User: The target is the antitoxin YwqK of the YwqJK toxin-antitoxin module, from Pedobacter frigiditerrae: MKRLLVLLCFFGICQTAFTQIKPIYFMGEVITRDSTKATSYAIYGKLSSEELWTIKRFDLYNNLIMTGTYKDVDLKTPHGKFTYYGDVDMFNNQYDTFYYFKDRYRFTSQMGNFIDGKKTGVWLSFYPDGKVLTSEVFVDNVLNGLYSSYDRKGKMISTGNYVNGKMHGEWLLHGGLQKDIYDLGSLKSSVKDKKLLRREYGSPVFN

The starting design is a 77-residue minibinder: DFDFDLLLDNIKSFLSSGSSKKSSKRKFRALVKFIISFAEYLWSTGAITEEELEKIIKIVKEYIKKYDPSGIIEFDD

The predicted pose of the binder on its target:
């Protein structure tokens, strides 16, 4: 009798949980109750020990596009690690590349953290093979700290610092063949190896 | 200045082209994702209205149902 009651309670709890879990529909970034308008949807659950809500978001083809955590059930305050997923074919078309993976066409495209609704710390974007494309540092949604970008082979293209959303100090561009000095967004000097730039990056069309 | 009817006609033309027998389903799905992303961007900038975005979404979903029905999930509202 106790085992039967436990089995019935377990099945009853499972049935109730499944019938109470509804997807959240999105049109763009706006929540809608009309699934005919939806271009993506999310499912979510609560992390019991932290009062956080973990979500998984999917496109119309049921591909996972994002995972993240929120402080509230209404999903208004992102807080914690966010991971975004992209489509290899769209990346290839946008960046004029030719990545191909057998039986896989999705990849981790971006990841970073939010604190109390604001981008915080290091945010990475990736090539389809997992190499870093960009590294950015945010403080309260504002670029503040080291920026780096890389080519497909992992060679640095650009690096420098942001201060309160503005380029500041030394910036190395085009793999180091150009050095710019900024004062809070104001370009103060620019030194180029024009000969090596032309050889490695091609000629500028007009200057 | 912004001509929504022309945009909509171009979207229909792209979807018809991308759903031909010569096109792969993978290319069609990439086209669908691009059109949706582009339309949502236009809405976010104010270039199109919410009603216009809804028209684009409806048309895209009609093409998916006709030419790639195995790829989409239907929700019970």
């Amino acid at each position: 009798m106790k085992r039967l009651l436990v089995l019935l309670c377990f099945f009853g709890i499972c049935q109730t949980a499944f019938t109470q879990i509804k997807p959240i529909y999105f049109m763009g970034e706006v929540i809608t109750r009309d699934s005919t308008k939806a271009t993506s949807y999310a499912i979510y659950g609560k992390l019991s020990s932290e009062e956080l809500w973990t979500i998984k978001r999917f496109d119309l083809y049921n591909n996972l596009i994002m995972t993240g955590t929120y402080k509230d059930v209404d999903l208004k305050t992102p807080h914690g690690k966010f991971t975004y997923y992209g489509d290899v074919d769209m990346f290839n078309n946008q960046y004029d590349t030719f990545y191909y993976f057998k039986d896989r066409y999705r990849f981790t495209s971006q990841m970073g953290n939010f604190i109390d609704g604001k981008k915080t710390g290091v945010w990475l974007s990736f090539y389809p093979d997992g190499k870093v494309l960009t590294s950015e540092v945010f403080v309260d949604n504002v670029l503040n700290g080291l920026y780096s970008s890389y080519d497909r082979k992992g060679k640095m293209i650009s690096t420098g610092n942001y201060v309160n959303g503005k380029m500041h100090g030394e910036w190395l561009l085009h793999g180091g063949l150009q050095k710019d000095i900024y004062d809070l967004g104001s370009l103060k000097s620019s030194v180029k190896d024009k000969k090596l730039l032309r050889r490695e990056y091609g000629s500028p069309v007009f200057n | 200045d912004f001509d929504f009817d022309l945009l909509l006609d171009n979207i229909k033309s792209f979807l018809s082209s991308g759903s031909s027998k010569k096109s792969s389903k993978r290319k069609f799905r990439a086209l669908v994702k691009f059109i949706i992303s582009f339309a949502e961007y236009l809405w976010s900038t104010g270039a199109i209205t919410e009603e216009e975005l809804e028209k684009i979404i409806k048309i895209v979903k009609e093409y998916i149902k006709k030419y790639d029905p195995s790829g989409i999930i239907e929700f019970d509202d």

Where do they meet?

Model: Binder helices 2, 3 and 4 cover a site that includes the target's nonpolar Met27 and Val30, its aromatic Tyr25, Tyr41 and Tyr61, and its acidic Asp59, Asp87 and Asp89. All structures and outcomes here are computed predictions, not measurements.

User: What happens with E40H, L53F, I72M and I73S in the binder?

Model: Glu40 hydrogen-bonds to target Gly28 and Thr39. Leu53 rests on target Met27, Ile72 grazes target Leu60, and Ile73 meets target Asn62. The mutant ranks far lower than the start, with no reliable pose. Losing the glutamate's hydrogen bonds may matter, but no swap can be singled out.

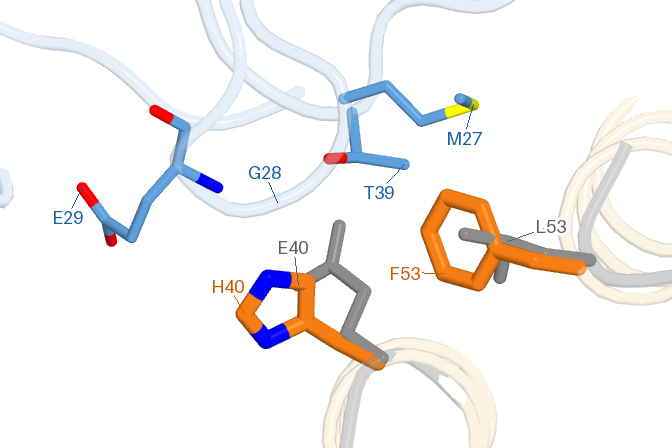
E40H and L53F overlaid on the earlier pose near target Met27, Gly28 and Thr39, with old side chains gray, new ones orange and target residues blue. The close-ups each come from a single predicted structure, whose polar contacts are dashed; a bond that most other predictions lack is treated as absent in the text.

User: And I36M, L53A, E54D and I64L?

Model: Ile36, Leu53 and Ile64 contact the target's Thr39, Met27 and Tyr61, respectively, while Glu54 forms a salt bridge with its Lys37. This set is expected to reduce affinity sharply, and its placement is uncertain. Shortening two side chains could loosen both packing and the salt bridge, though their roles are not separated.

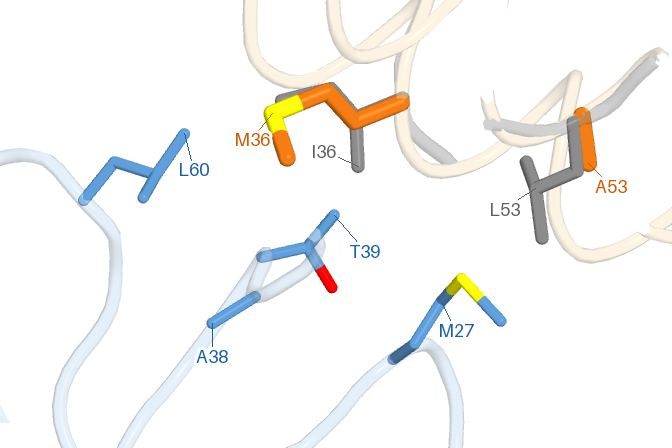
I36M and L53A overlaid on the earlier pose beside target Met27, Thr39 and Leu60.

User: What about K61E alone?

Model: Binder Lys61 hydrogen-bonds to the backbone of target Ser35, Thr36 and Ala38, and touches target Leu60. The mutant ranks much worse, and no dependable complex emerges. Backbone carbonyls welcome lysine's positively charged donor group, so glutamate probably replaces attraction with repulsion.

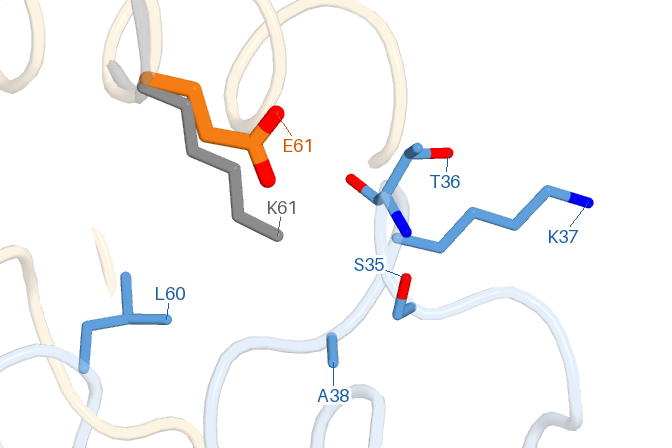
K61E overlaid on the earlier pose near target Ser35, Thr36 and Ala38.

User: How does K33Y fare?

Model: Binder Lys33 forms salt bridges with target Asp59 and Asp87 and contacts target Met90, but sits near the target's positive Arg106. The ranking is about unchanged. Tyr33 hydrogen-bonds to target Asp59 and Asn63 and packs against target Asp59, Tyr61, Asp87 and Met90. These contacts and relief from charge repulsion seem to offset the lost salt bridges. The start remains the best design so far.

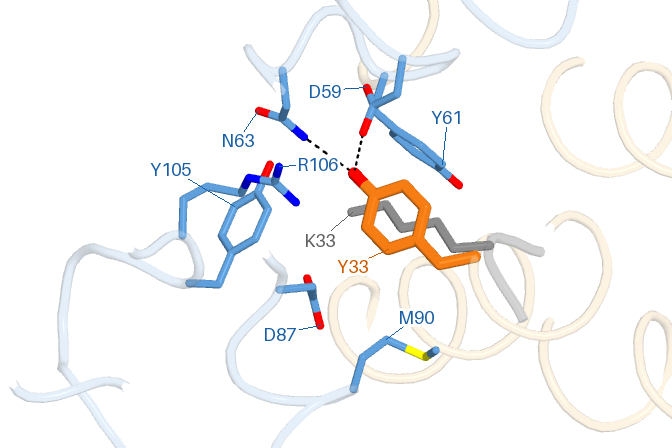
K33Y among target Asp59, Tyr61, Asn63, Asp87, Met90 and Arg106.

User: What does R29K do?

Model: Binder Arg29 lies against target Tyr61. With lysine, the design ranks far lower and has no trustworthy pose. The charge is the same, so arginine's reach and flat guanidinium group, which suits an aromatic neighbor, may be what counts.

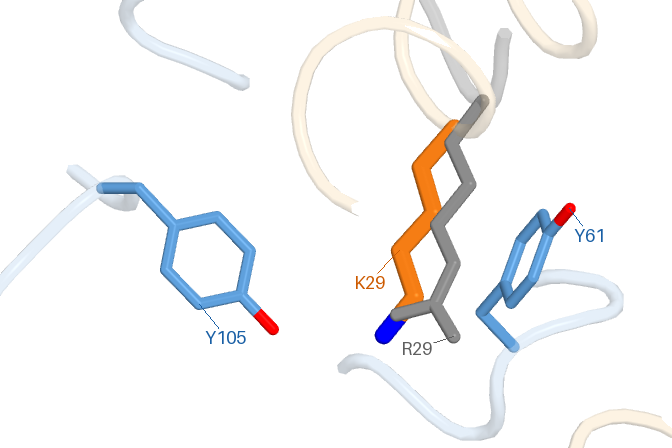
R29K beside target Tyr61 and Tyr105.

User: And W43D?

Model: Binder Trp43 covers target Met27 and Val30. Aspartate is expected to reduce affinity greatly, and the binder's position becomes unclear. A short, charged side chain is probably poor cover for this nonpolar patch.

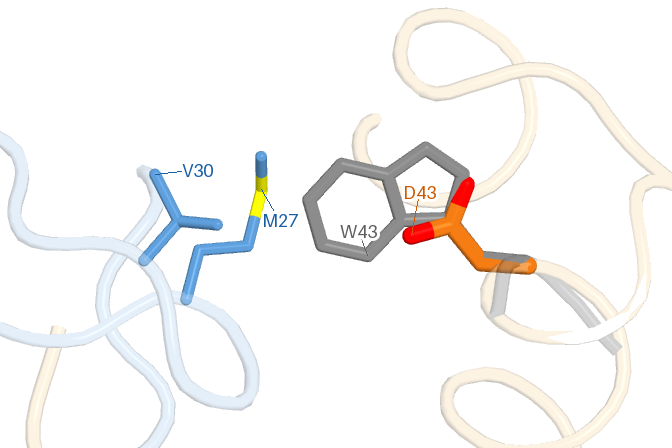
W43D overlaid on the earlier pose near target Met27 and Val30.

User: What comes of F75H?

Model: Binder Phe75 sits against target Pro23, Tyr25 and Tyr41. This mutant ranks worse. His75 loses those contacts and only brushes target Ser35, while binder Ile73 parts from target Asn62. The more polar ring appears less suited to that hydrophobic surface.

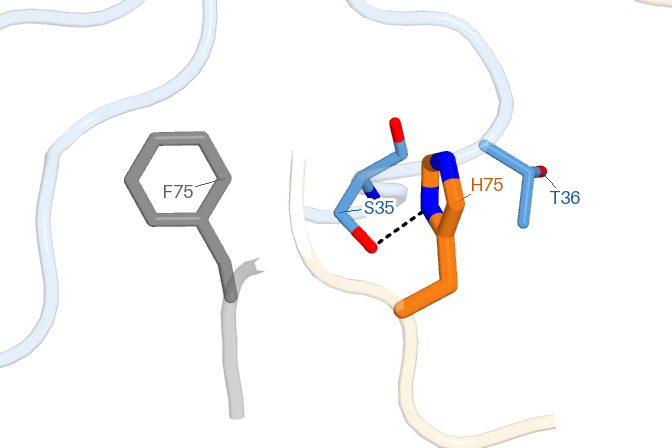
F75H near target Ser35 and Thr36, with the old binder overlaid on the new pose.

User: How about I72Q?

Model: Binder Ile72 makes only glancing contact with target Leu60. The swap ranks lower. Gln72 touches that leucine just as lightly, and binder Asp77 loses its hydrogen bond to the backbone of target Ser35. The contacts offer no clear explanation.

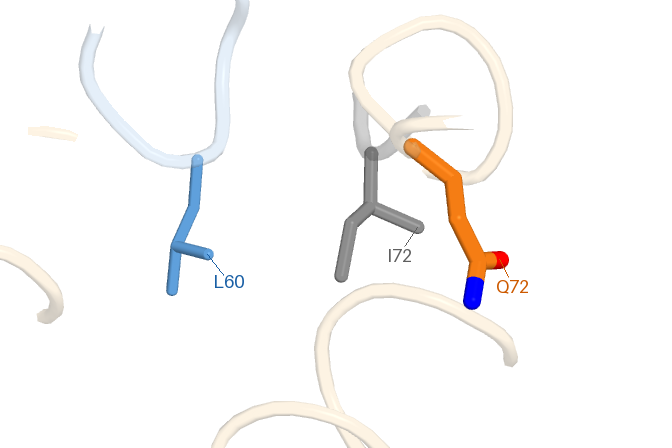
I72Q next to target Leu60.

User: What if Trp43 changes another way, W43M?

Model: This again replaces the binder's ring over target Met27 and Val30. It ranks worse than the start, though the drop is smaller than with aspartate, and its pose is also unreliable. Nonpolar character seems to help, but methionine likely lacks the breadth of tryptophan.

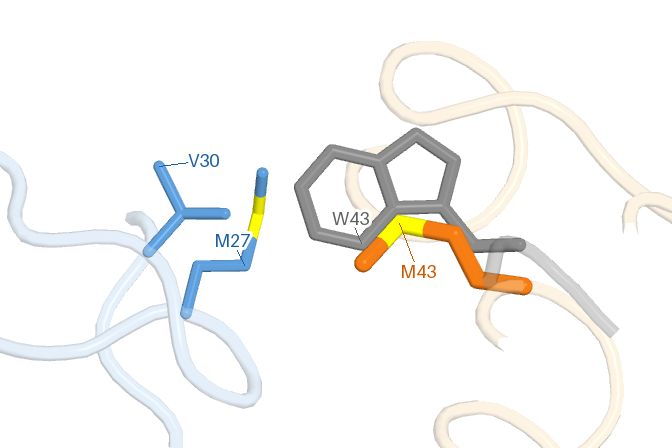
W43M beside target Met27 and Val30.

User: Now F34M, I57M, I64W and I73P?

Model: Phe34 skims target Met90, and Ile57 nestles against target Met27, Lys37 and Thr39. Ile64 and Ile73 meet the target's Tyr61 and Asn62, respectively. The combination ranks far worse, without a credible pose. Tryptophan could crowd the interface and proline could disrupt helix 4, but neither is tested alone.

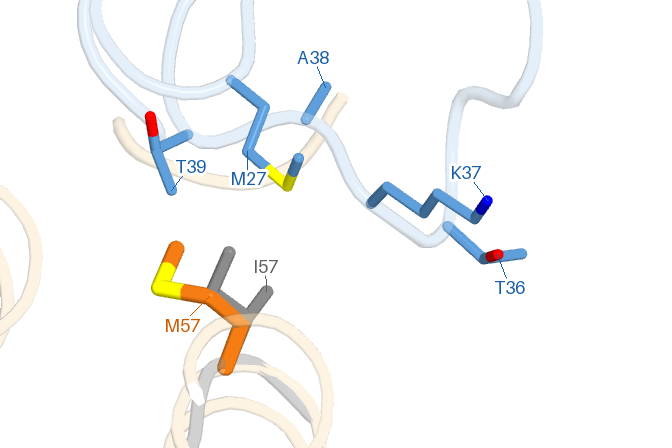
I57M overlaid on the earlier pose near target Met27, Lys37 and Thr39.

User: And R26K, R29W, E40K and F75Y?

Model: Arg26 forms a salt bridge with target Asp89, and Arg29 contacts target Tyr61. Glu40 hydrogen-bonds to target Gly28 and Thr39, and Phe75 lies on target Pro23, Tyr25 and Tyr41. These swaps are expected to reduce affinity severely, and the pose is unresolved. Removing Arg29 or reversing the charge at 40 could contribute, though the cause cannot be isolated.

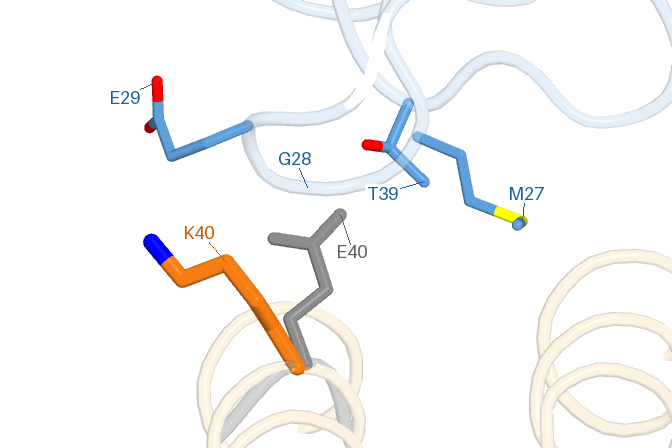
E40K overlaid on the earlier pose near target Gly28, Glu29 and Thr39.

User: What does F75L give?

Model: It replaces the binder ring that meets target Pro23, Tyr25 and Tyr41. The mutant ranks about level with the start, which stays the best design so far. Leu75 keeps both tyrosine contacts, and the backbones of binder residues 75 and 76 hydrogen-bond to target Ser35 and Tyr25, respectively. Taken with the histidine result, this suggests hydrophobicity matters more here than aromaticity.

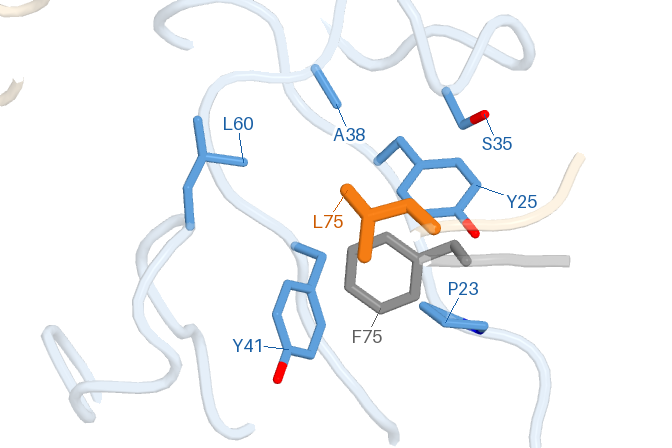
F75L among target Pro23, Tyr25, Ser35 and Tyr41.

User: What about F14A, K33Y, F34K and L53M?

Model: Phe14 has no persistent target contact, and Lys33 pairs with target Asp59 and Asp87. Phe34 grazes target Met90, and Leu53 rests on target Met27. The mutant ranks higher and becomes the best design so far, so all four swaps carry forward.

Tyr33 again hydrogen-bonds to target Asp59 and Asn63, Lys34 packs against target Met90, and Met53 keeps the contact with target Met27. Ala14 stays off the interface. Since K33Y alone is neutral, the gain probably needs at least one of the other swaps.

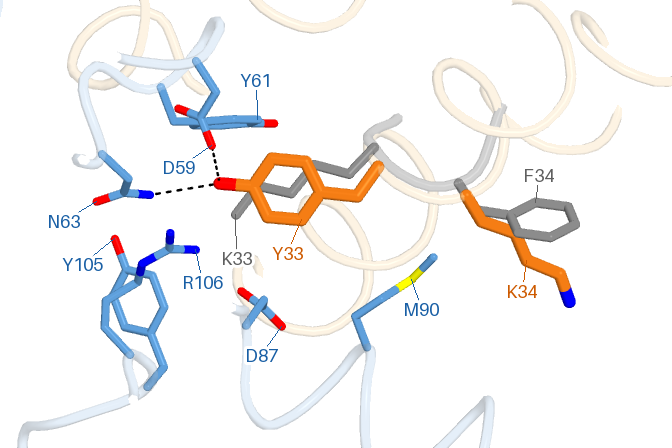
K33Y and F34K near target Asp59, Asn63, Asp87 and Met90.

User: How does A30L do on that design?

Model: Binder Ala30 touches target Asp89. Leucine is expected to enhance affinity, and it is kept in the new best design so far. Leu30 reaches target Met90 as well, and binder Lys34 gains contact with target Asn93. The larger nonpolar side chain probably fills spare room, outweighing the loss of binder Glu40's hydrogen bond to target Gly28.

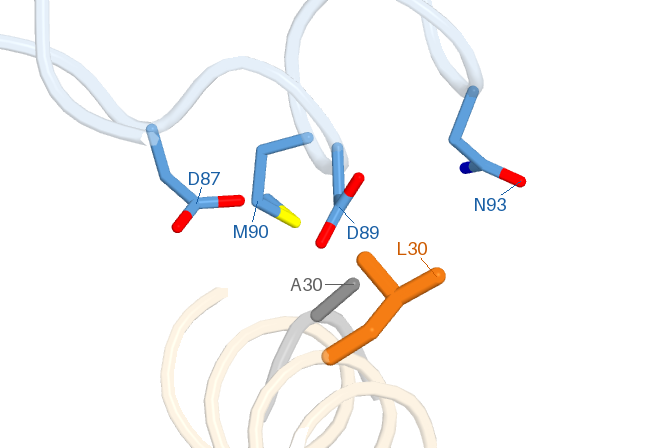
A30L beside target Asp89, Met90 and Asn93.

User: And adding K66L, G71V, I72L and E74V?

Model: Lys66 and Glu74 have no lasting target contacts. Gly71 lightly touches target Leu60, Tyr61 and Asn62, and Ile72 grazes the same leucine. This mutant ranks better, and all four swaps are kept.

Val71 packs against target Tyr61 and Val74 against target Tyr41, while their backbones hydrogen-bond to target Asn62 and Tyr25, respectively. Binder Phe75 gains contacts with target Ala38, Thr39 and Ser40. Leu66 and Leu72 add no contacts. The binder's C-terminal segment seems to fit more closely, though the credit belongs to the group.

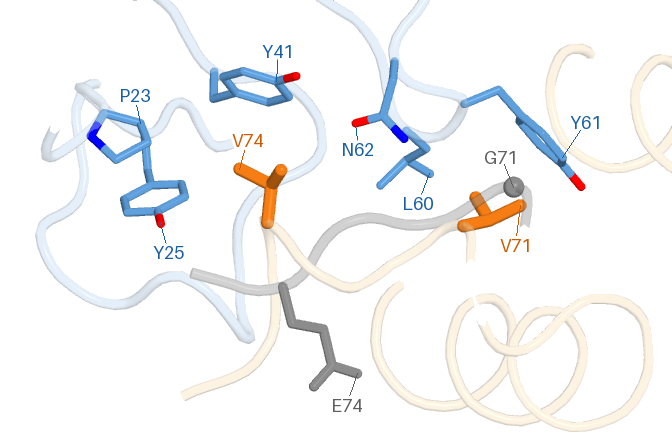
G71V and E74V near target Tyr25, Tyr41, Tyr61 and Asn62.

User: Which design is best overall, and what does this target want?

Model: The best carries F14A, A30L, K33Y, F34K, L53M, K66L, G71V, I72L and E74V. It ranks far higher than the start and has a confidently predicted interface: DFDFDLLLDNIKSALSSGSSKKSSKRKFRLLVYKIISFAEYLWSTGAITEEEMEKIIKIVKEYIKLYDPSVLIVFDD

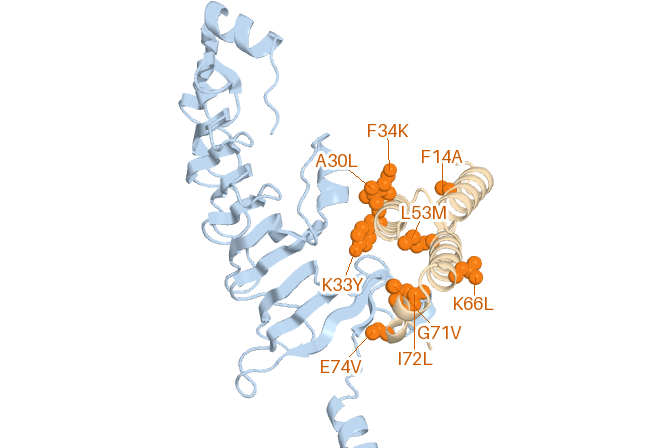
The whole final complex, with the target pale blue, the binder pale orange and side chains that differ from the start as orange spheres.

The predictions favor a broad hydrophobic ring at binder position 43, over target Met27 and Val30, and a positive hydrogen-bond donor at 61, facing the backbone of target Ser35, Thr36 and Ala38. They favor arginine at 29, which in the final model contacts the target's Tyr61 and Tyr105 and forms salt bridges with its Asp87 and Asp89. Leucine beats alanine at 30, beside target Met90. Lysine or tyrosine serves at 33, and phenylalanine or leucine at 75.

Valines at 71 and 74 look suited to the target's tyrosines, though that evidence comes from a combined mutant. Binder Arg26, Glu40, Glu54 and Ile57 keep contacts in the final model but are never tested singly. The predictions argue against reversing the charge at 61, substituting lysine at 29, shrinking the side chain at 43, and putting polar residues such as glutamine at 72 or histidine at 75.